Stepwise Mutation of a Nanobody Against a Mealybug Odorant-Binding Protein

The surface covered by this binder belongs to an odorant-binding protein from mealybugs (Pseudococcidae). It is mostly helical, with loops along its edges. Leucines, a valine and a methionine give it nonpolar patches, while aspartates and glutamates scattered among them give it negative charge. Proteins of this family carry small odor molecules in insects. The binder is a nanobody, a single antibody domain that reaches its target mainly through three loops, CDR1 to CDR3. No binder described here was made or tested: the structures are computed, and so are the binding effects. Residues are numbered sequentially along each chain.

Target sequence: MFKLTSLILLFCVSTHVFADDIPEELKEMIKNLHNQCVGETGVSEAAIADANNGKFNGEESLKCYMKCLMASVGIIDDDGVFDGEAFVDLLPNSMKSHGEKLVKACKPEGSNACDVAYNLNLCNYNLDPSKYTLY

Starting binder sequence: QVQLQESGGGLVQPGGSLRLSCAASGLTASWYLMSWYRQAPGKERELVATTGSRMKKPQYADSVKGRFTISRDNAKNTVSLQMNSLKPEDTAVYYCNLLAQRDDVLKSYWGQGTQVTVSS

Backbone model:
């Protein structure tokens, strides 16, 4: 008839649901910000996916995409000033200790706001890859 | 329980001004972000401006910098958008958005929208 063993293994992979970490009511906002920031910066979807796997390509479009997202929720400004208190306030209580580690360990350094955002994202990934997500 | 009501939309000529207002009811959080988004026909909803209870500076989309000003009145839980030097490209439904943490969950709330039409 057919080789069900291979199909069952594929379905088991599909049941590794990384349960939506995002509350349903935030998904529309995140989609809108993603699309707007992609449009403003020209970043590729592949570069975003690569960053989530630790491949930070260093391109200006990715750096400015990260800045666009952070600025849209008020945690960085156009001069590259990072608001660590606002960042921690955004996090659910279960993530606030991670946010405090980031603020303590990661310096907001760079020659412009895009560089600062990029360096903060790279530092955040290196603190704990399992807690890093770039939408 | 949380509800947002926009007002102040209308028809205006290019170069004119409008002031939008958004009132939040049922808000109990001390920390929040309030934003204006807009959606033109056939386009996706886009962020226009953001402010918050703890933000030091408002943030603006590039397309509106220098023309639009967001302000908030924490005593009334109200945010306003002053729109100057309006262009036909600003024609859209404008939505108020509230982002706030409730019961250890970050939640986003949307108003019903108010129409802004810029036409000669």

In the starting model, the binder's CDR1 placed W31 on the target's D89 and L90, and L33 on its V73. In CDR2, R54 and K57 formed salt bridges with target aspartates. In CDR3, L99 lay on target M29, L106 on L26, and Q101 and D104 formed hydrogen bonds. Each step below tried a mutation, or a pair, on the best design so far.

The first step was R54→S, in CDR2. The binder's R54 had formed a salt bridge with target D89. The R54→S variant was predicted to engage the target more strongly than the starting design did, and it became the best design so far. S54 made only slight contact with target D83 and A86. The modelled contacts do not explain the gain, since a salt bridge was given up and little visibly replaced it.

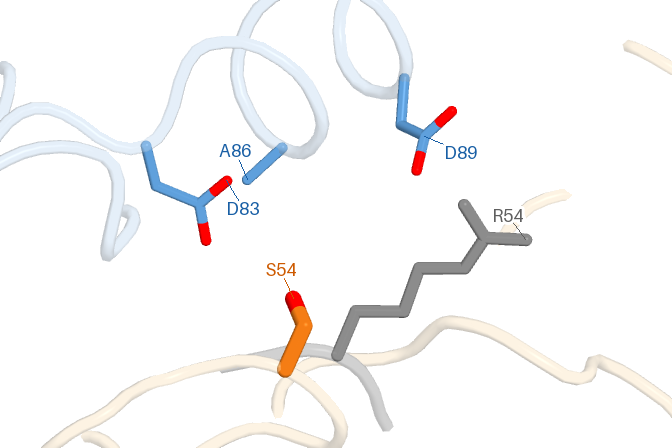
Close-up of R54→S, with the old side chain in gray, the new one in orange and target residues D83, A86 and D89 in blue. Here and below, any dashes link polar atoms that lie close in one sampled model; the discussion ignores those that don't recur across predictions.

Next came L33→V, in CDR1, where the binder's L33 packed against target V73. Toward the target, this variant was predicted to be neither stronger nor weaker, and the best design so far was kept. V33 still packed against V73, probably because the smaller side chain is also nonpolar. The binder's T50 and M55 gained contacts with target V73 and D77.

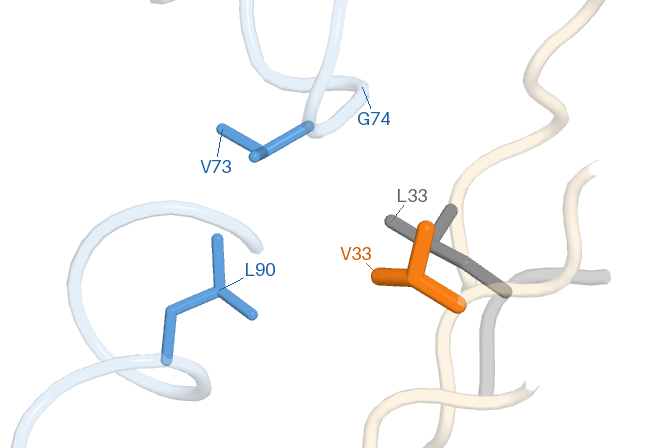
Close-up of L33→V with target residues V73, G74 and L90.

The same position was then changed by L33→T, again replacing a leucine that rested on target V73. Relative to the best design so far, the mutation was predicted to make an equivalent binder, and it was not carried forward. T33 kept the packing on V73 and added a hydrogen bond to that residue's backbone. The added polar contact may have offset the loss of nonpolar bulk.

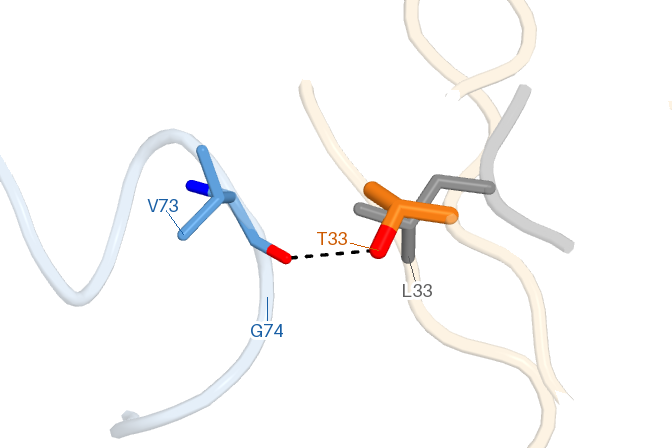
Close-up of L33→T with target residues V73 and G74.

The following step, L106→F, was in CDR3, where the binder's L106 packed on target L90. The mutation was predicted to weaken affinity for the target severely, so L106 stayed. Yet F106 packed on both L26 and L90, and the binder's K57 gained a salt bridge with target D77. The contacts therefore do not explain the loss; the larger aromatic ring may simply fit poorly.

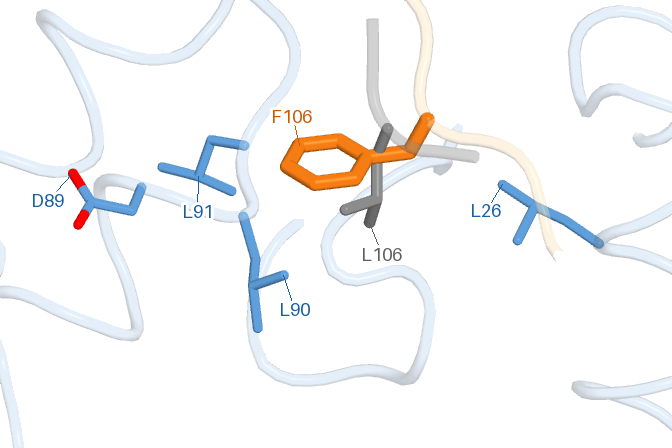
Close-up of L106→F with target residues L26, D89, L90 and L91.

S108→K, also in CDR3, replaced a small residue that lightly touched target E25, L26 and M29. The variant was predicted to engage the target far less strongly than the best design so far did, and it was set aside. K108 could not be placed with confidence. Although an acid lies nearby, a long charged side chain was probably hard to accommodate beside L26 and M29.

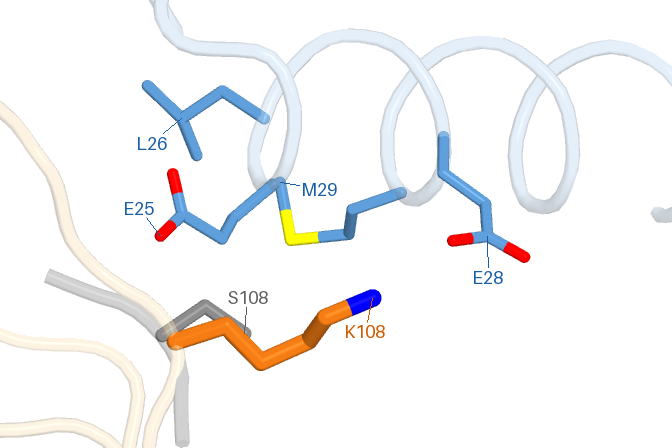
Close-up of S108→K with target residues E25, L26, E28 and M29.

Two mutations came together in S54→Y + L106→S. The binder's S54 had made slight contact with target D83 and A86, and its L106 had packed on L90. Toward the target, the double variant was predicted to be much the weaker binder, and it was dropped. Y54 formed a hydrogen bond to the backbone of V73 and packed on A86 and L90, but S106 only grazed L26, and the whole binder shifted. Losing nonpolar contact at 106 may have contributed, though the pair cannot be separated.

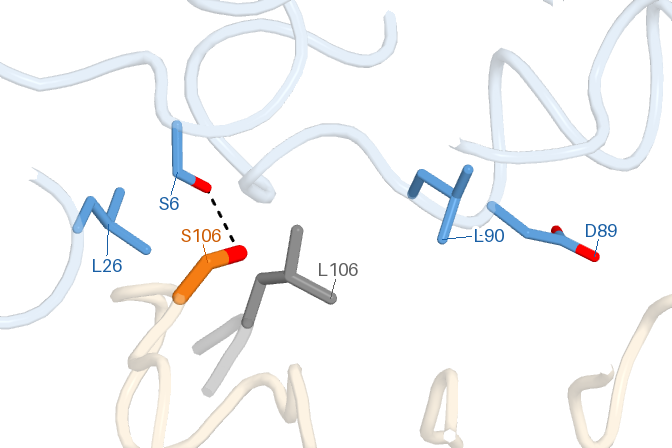
Close-up of L106→S with target residues S6, L26, D89 and L90.

Another pair, N97→Y + L99→F, fell in CDR3. The binder's N97 had lightly touched target M29, and L99 had packed on it. Relative to the best design so far, these mutations were predicted to make a poorer binder, and neither was kept. Y97 packed on M29, while F99 packed on L26 and L90. More aromatic contact thus came with weaker predicted binding, which the contacts do not explain, and the two effects remain mixed.

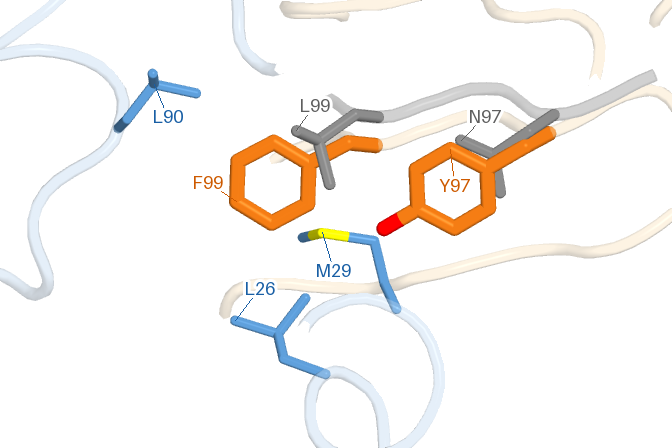
Close-up of N97→Y + L99→F with target residues L26, M29 and L90.

In CDR2, the step S53→Y + K57→T changed a serine with no steady target contact and a lysine in a salt bridge with target D79. Together the mutations were predicted to weaken affinity for the target severely, and the best design so far stood. Y53 packed on A86, T57 packed on D77, and the binder's S54 gained a hydrogen bond to D83. Loss of the positive charge facing D79 is a plausible cause, but Y53 may share the blame.

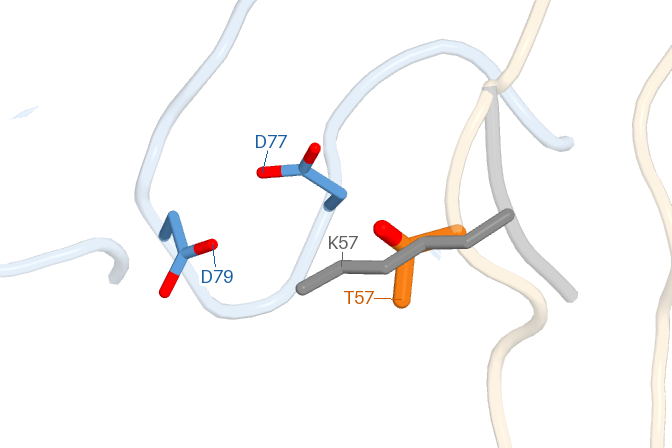
Close-up of K57→T with target residues D77 and D79.

S108→G returned to the CDR3 serine that lightly touched target E25, L26 and M29. This variant was predicted to engage the target less strongly than the best design so far did, and S108 remained. G108 made only faint contact with E25 and L26. With no side chain, glycine probably had too little to offer this surface.

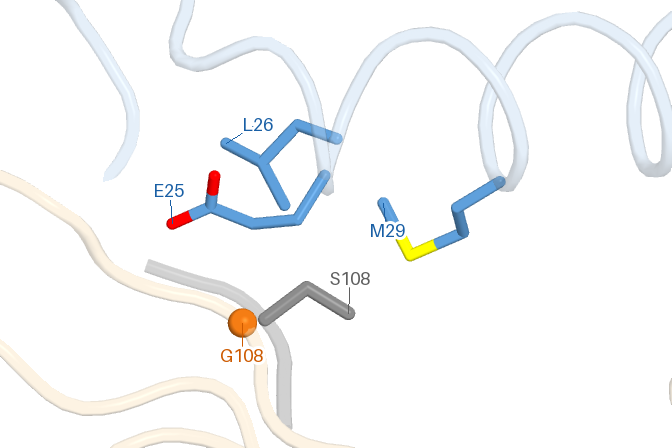
Close-up of S108→G with target residues E25, L26 and M29.

S108→A was tried at the same serine, with the same light contacts to target E25, L26 and M29. Toward the target, it was predicted to be the stronger binder, and it became the best design so far. A108 packed against E25 and L26. The small nonpolar methyl group probably suits this spot better than serine's polar hydroxyl.

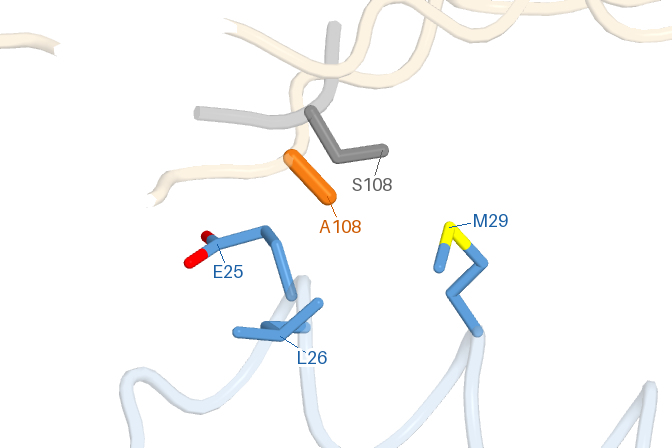
Close-up of S108→A with target residues E25, L26 and M29.

With A108 in place, L106→Y replaced the CDR3 leucine, which now packed on both L26 and L90 of the target. Relative to the best design so far, the mutation was predicted to make a poorer binder, and L106 was retained. Y106 formed hydrogen bonds to the backbone of L90 and L91 and packed on P92. However, its packing on L26 was gone, as were the binder's Q101 hydrogen bond to the D89 backbone and W110 packing on M29. The bulkier, more polar side chain may not have made up for those losses.

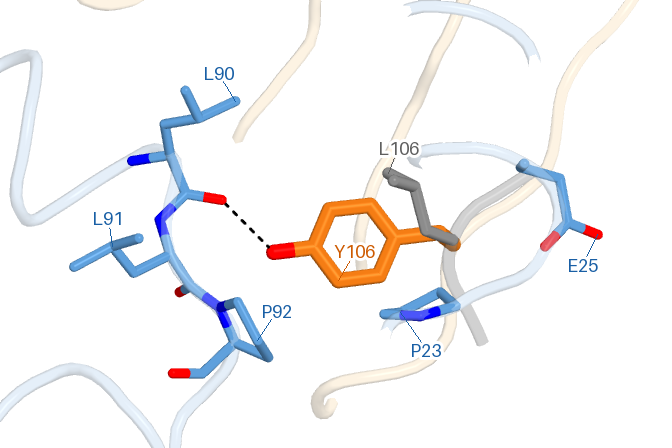
Close-up of L106→Y, the old binder laid onto the new pose, with target residues P23, E25, L90, L91 and P92.

The pair L33→D + T50→V altered CDR1 and CDR2, where the binder's L33 packed on target V73 and T50 on S72. Together they were predicted to weaken affinity for the target severely, and both were rejected. Neither D33 nor V50 kept a steady target contact, and the binder shifted. A charged aspartate is a poor match for nonpolar V73, which may account for part of the loss, but T50→V was not tested alone.

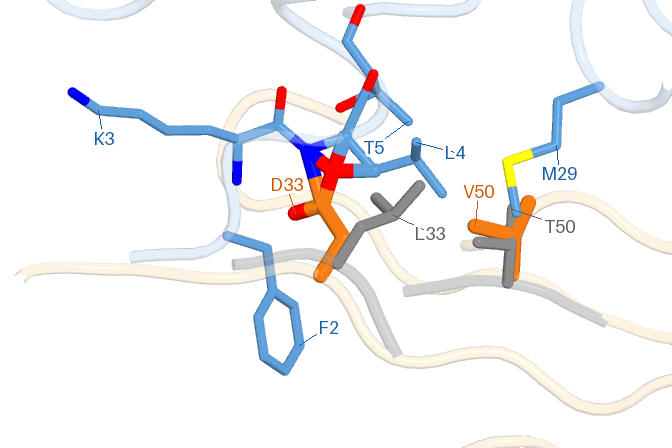
Close-up of L33→D + T50→V, the old binder laid onto the new pose, with target residues F2, K3, L4, T5 and M29.

L33→H + D104→N again involved the leucine on target V73, along with a CDR3 aspartate that packed on and hydrogen-bonded to N93. The double variant was predicted to engage the target as strongly as the best design so far did, which stayed unchanged. H33 still packed on V73, and N104 kept both contacts with N93. That conservation probably explains the even result, although smaller contacts around the target's G74 and D77 were rearranged.

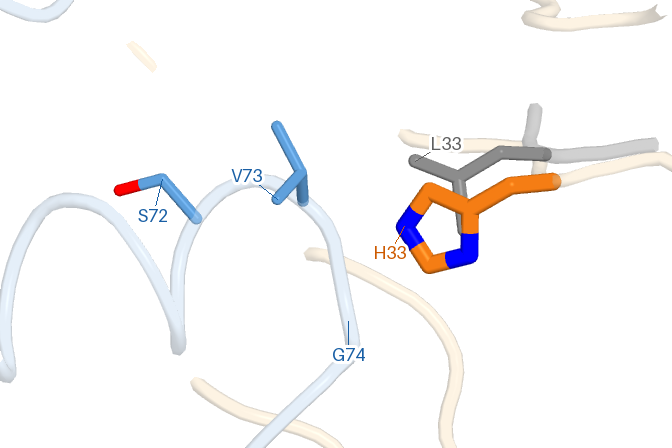
Close-up of L33→H with target residues S72, V73 and G74.

S54→D changed the CDR2 serine that lightly touched target D83. Toward the target, the variant was predicted to be the weaker binder, and S54 was kept. D54 sat close to D83, and the binder's M55 lost its packing on G74. Repulsion between the two negative charges is the likely reason.

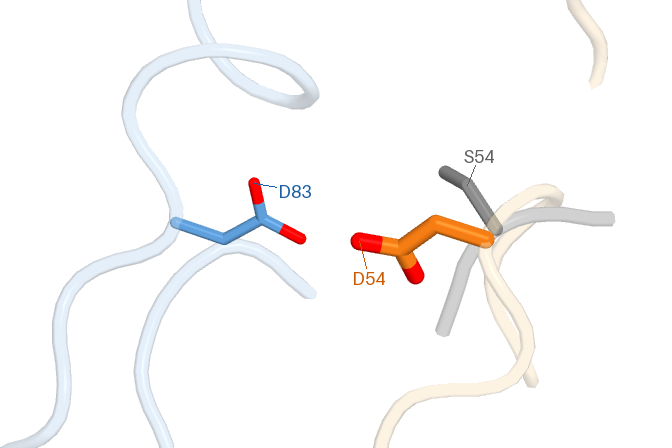
Close-up of S54→D with target residue D83.

V105→Y, in CDR3, replaced a valine that packed on target P23. Relative to the best design so far, it was predicted to make a poorer binder, and it was not carried forward. Y105 still packed on P23, but the binder's Q101 lost its hydrogen bond to the D89 backbone. The larger side chain may have disturbed its surroundings.

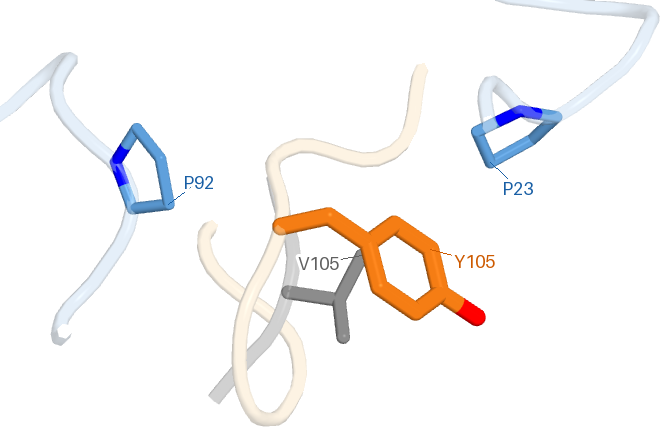
Close-up of V105→Y with target residues P23 and P92.

The next pair, Q101→F + L106→A, lay in CDR3. The binder's Q101 had formed hydrogen bonds to the backbone of target D89 and L91, and L106 had packed on L26 and L90. The mutations were predicted to weaken affinity for the target severely, and both were discarded. F101 packed on L90 and L91, whereas A106 only brushed P23 and L26. The lost bulk at 106 is one possible cause, but the pair leaves F101's effect unknown.

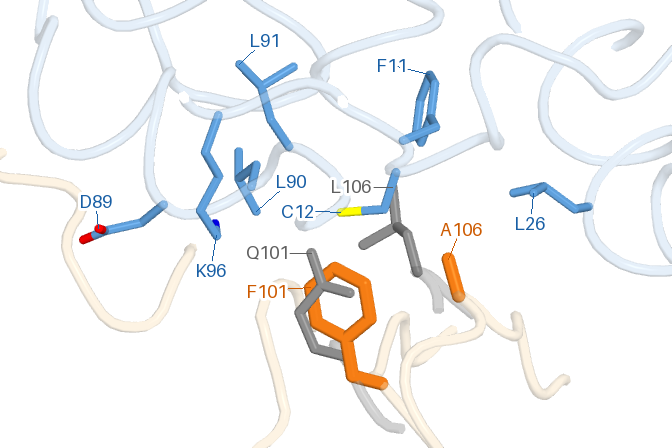
Close-up of Q101→F + L106→A with target residues F11, C12, L26, D89, L90, L91 and K96.

D104→Y replaced the CDR3 aspartate that packed on and hydrogen-bonded to target N93. The variant was predicted to engage the target less strongly than the best design so far did, so D104 stayed. Y104 packed on N93 but no longer formed the hydrogen bond, a loss that probably mattered.

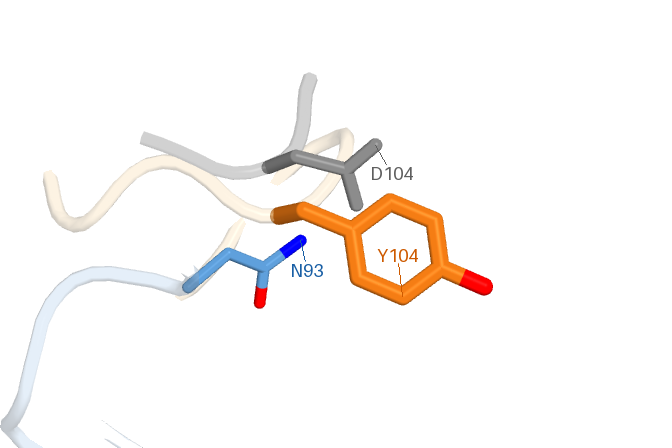
Close-up of D104→Y with target residue N93.

Q101→L + K107→R changed two more CDR3 residues. The binder's Q101 had hydrogen-bonded to the backbone of target D89 and L91, while K107 had no steady target contact. Toward the target, the double variant was predicted to be the stronger binder, and it became the best design so far. L101 packed on L90 and L91, R107 packed on P23, and D104 gained contacts with P92 and the N93 backbone. Nonpolar packing by L101 may have outweighed the lost hydrogen bonds, but the share owed to each mutation is unknown.

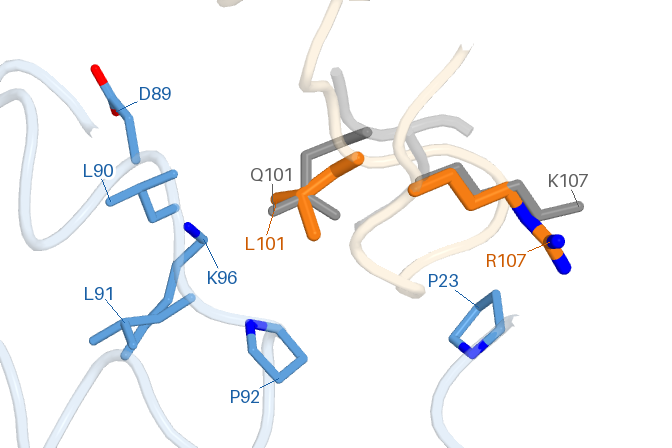
Close-up of Q101→L + K107→R with target residues P23, D89, L90, L91, P92 and K96.

That variant was the best overall, carrying R54→S, S108→A, Q101→L and K107→R, and its predicted binding was far stronger than that of the starting design.

Final binder sequence: QVQLQESGGGLVQPGGSLRLSCAASGLTASWYLMSWYRQAPGKERELVATTGSSMKKPQYADSVKGRFTISRDNAKNTVSLQMNSLKPEDTAVYYCNLLALRDDVLRAYWGQGTQVTVSS

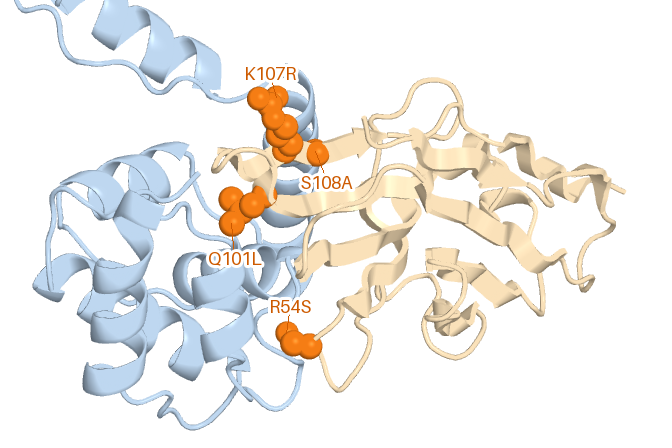
The whole final complex, target in pale blue and binder in pale orange, with the side chains that differ from the start as orange spheres.

For this target, the predictions favor a CDR3 that lays nonpolar side chains across L26, L90 and L91. Leucine at binder position 106 is the clearest case: phenylalanine and tyrosine each weakened predicted binding alone, and serine and alanine appeared only in pairs that did badly. Position 108 favors alanine over serine, glycine or lysine, so small and nonpolar is the safest choice there. Leucine at 101 is promising, but it was tested only alongside arginine at 107. Position 104 favors a side chain that can hydrogen-bond to N93; aspartate does so, and asparagine was tolerated in a pair, while tyrosine was not favored. Valine at 105 was preferred to tyrosine.

In CDR1, position 33 accepts leucine, valine or threonine against V73, and probably histidine, but aspartate looks risky. In CDR2, serine at 54 was favored over arginine and aspartate, and a negative charge near D83 is best avoided. Lysine at 57 is worth keeping opposite D77 and D79, though its replacement was tested only with a second mutation. Extra contact is no guarantee: several larger aromatic side chains touched more of the target and were still predicted to bind it less well.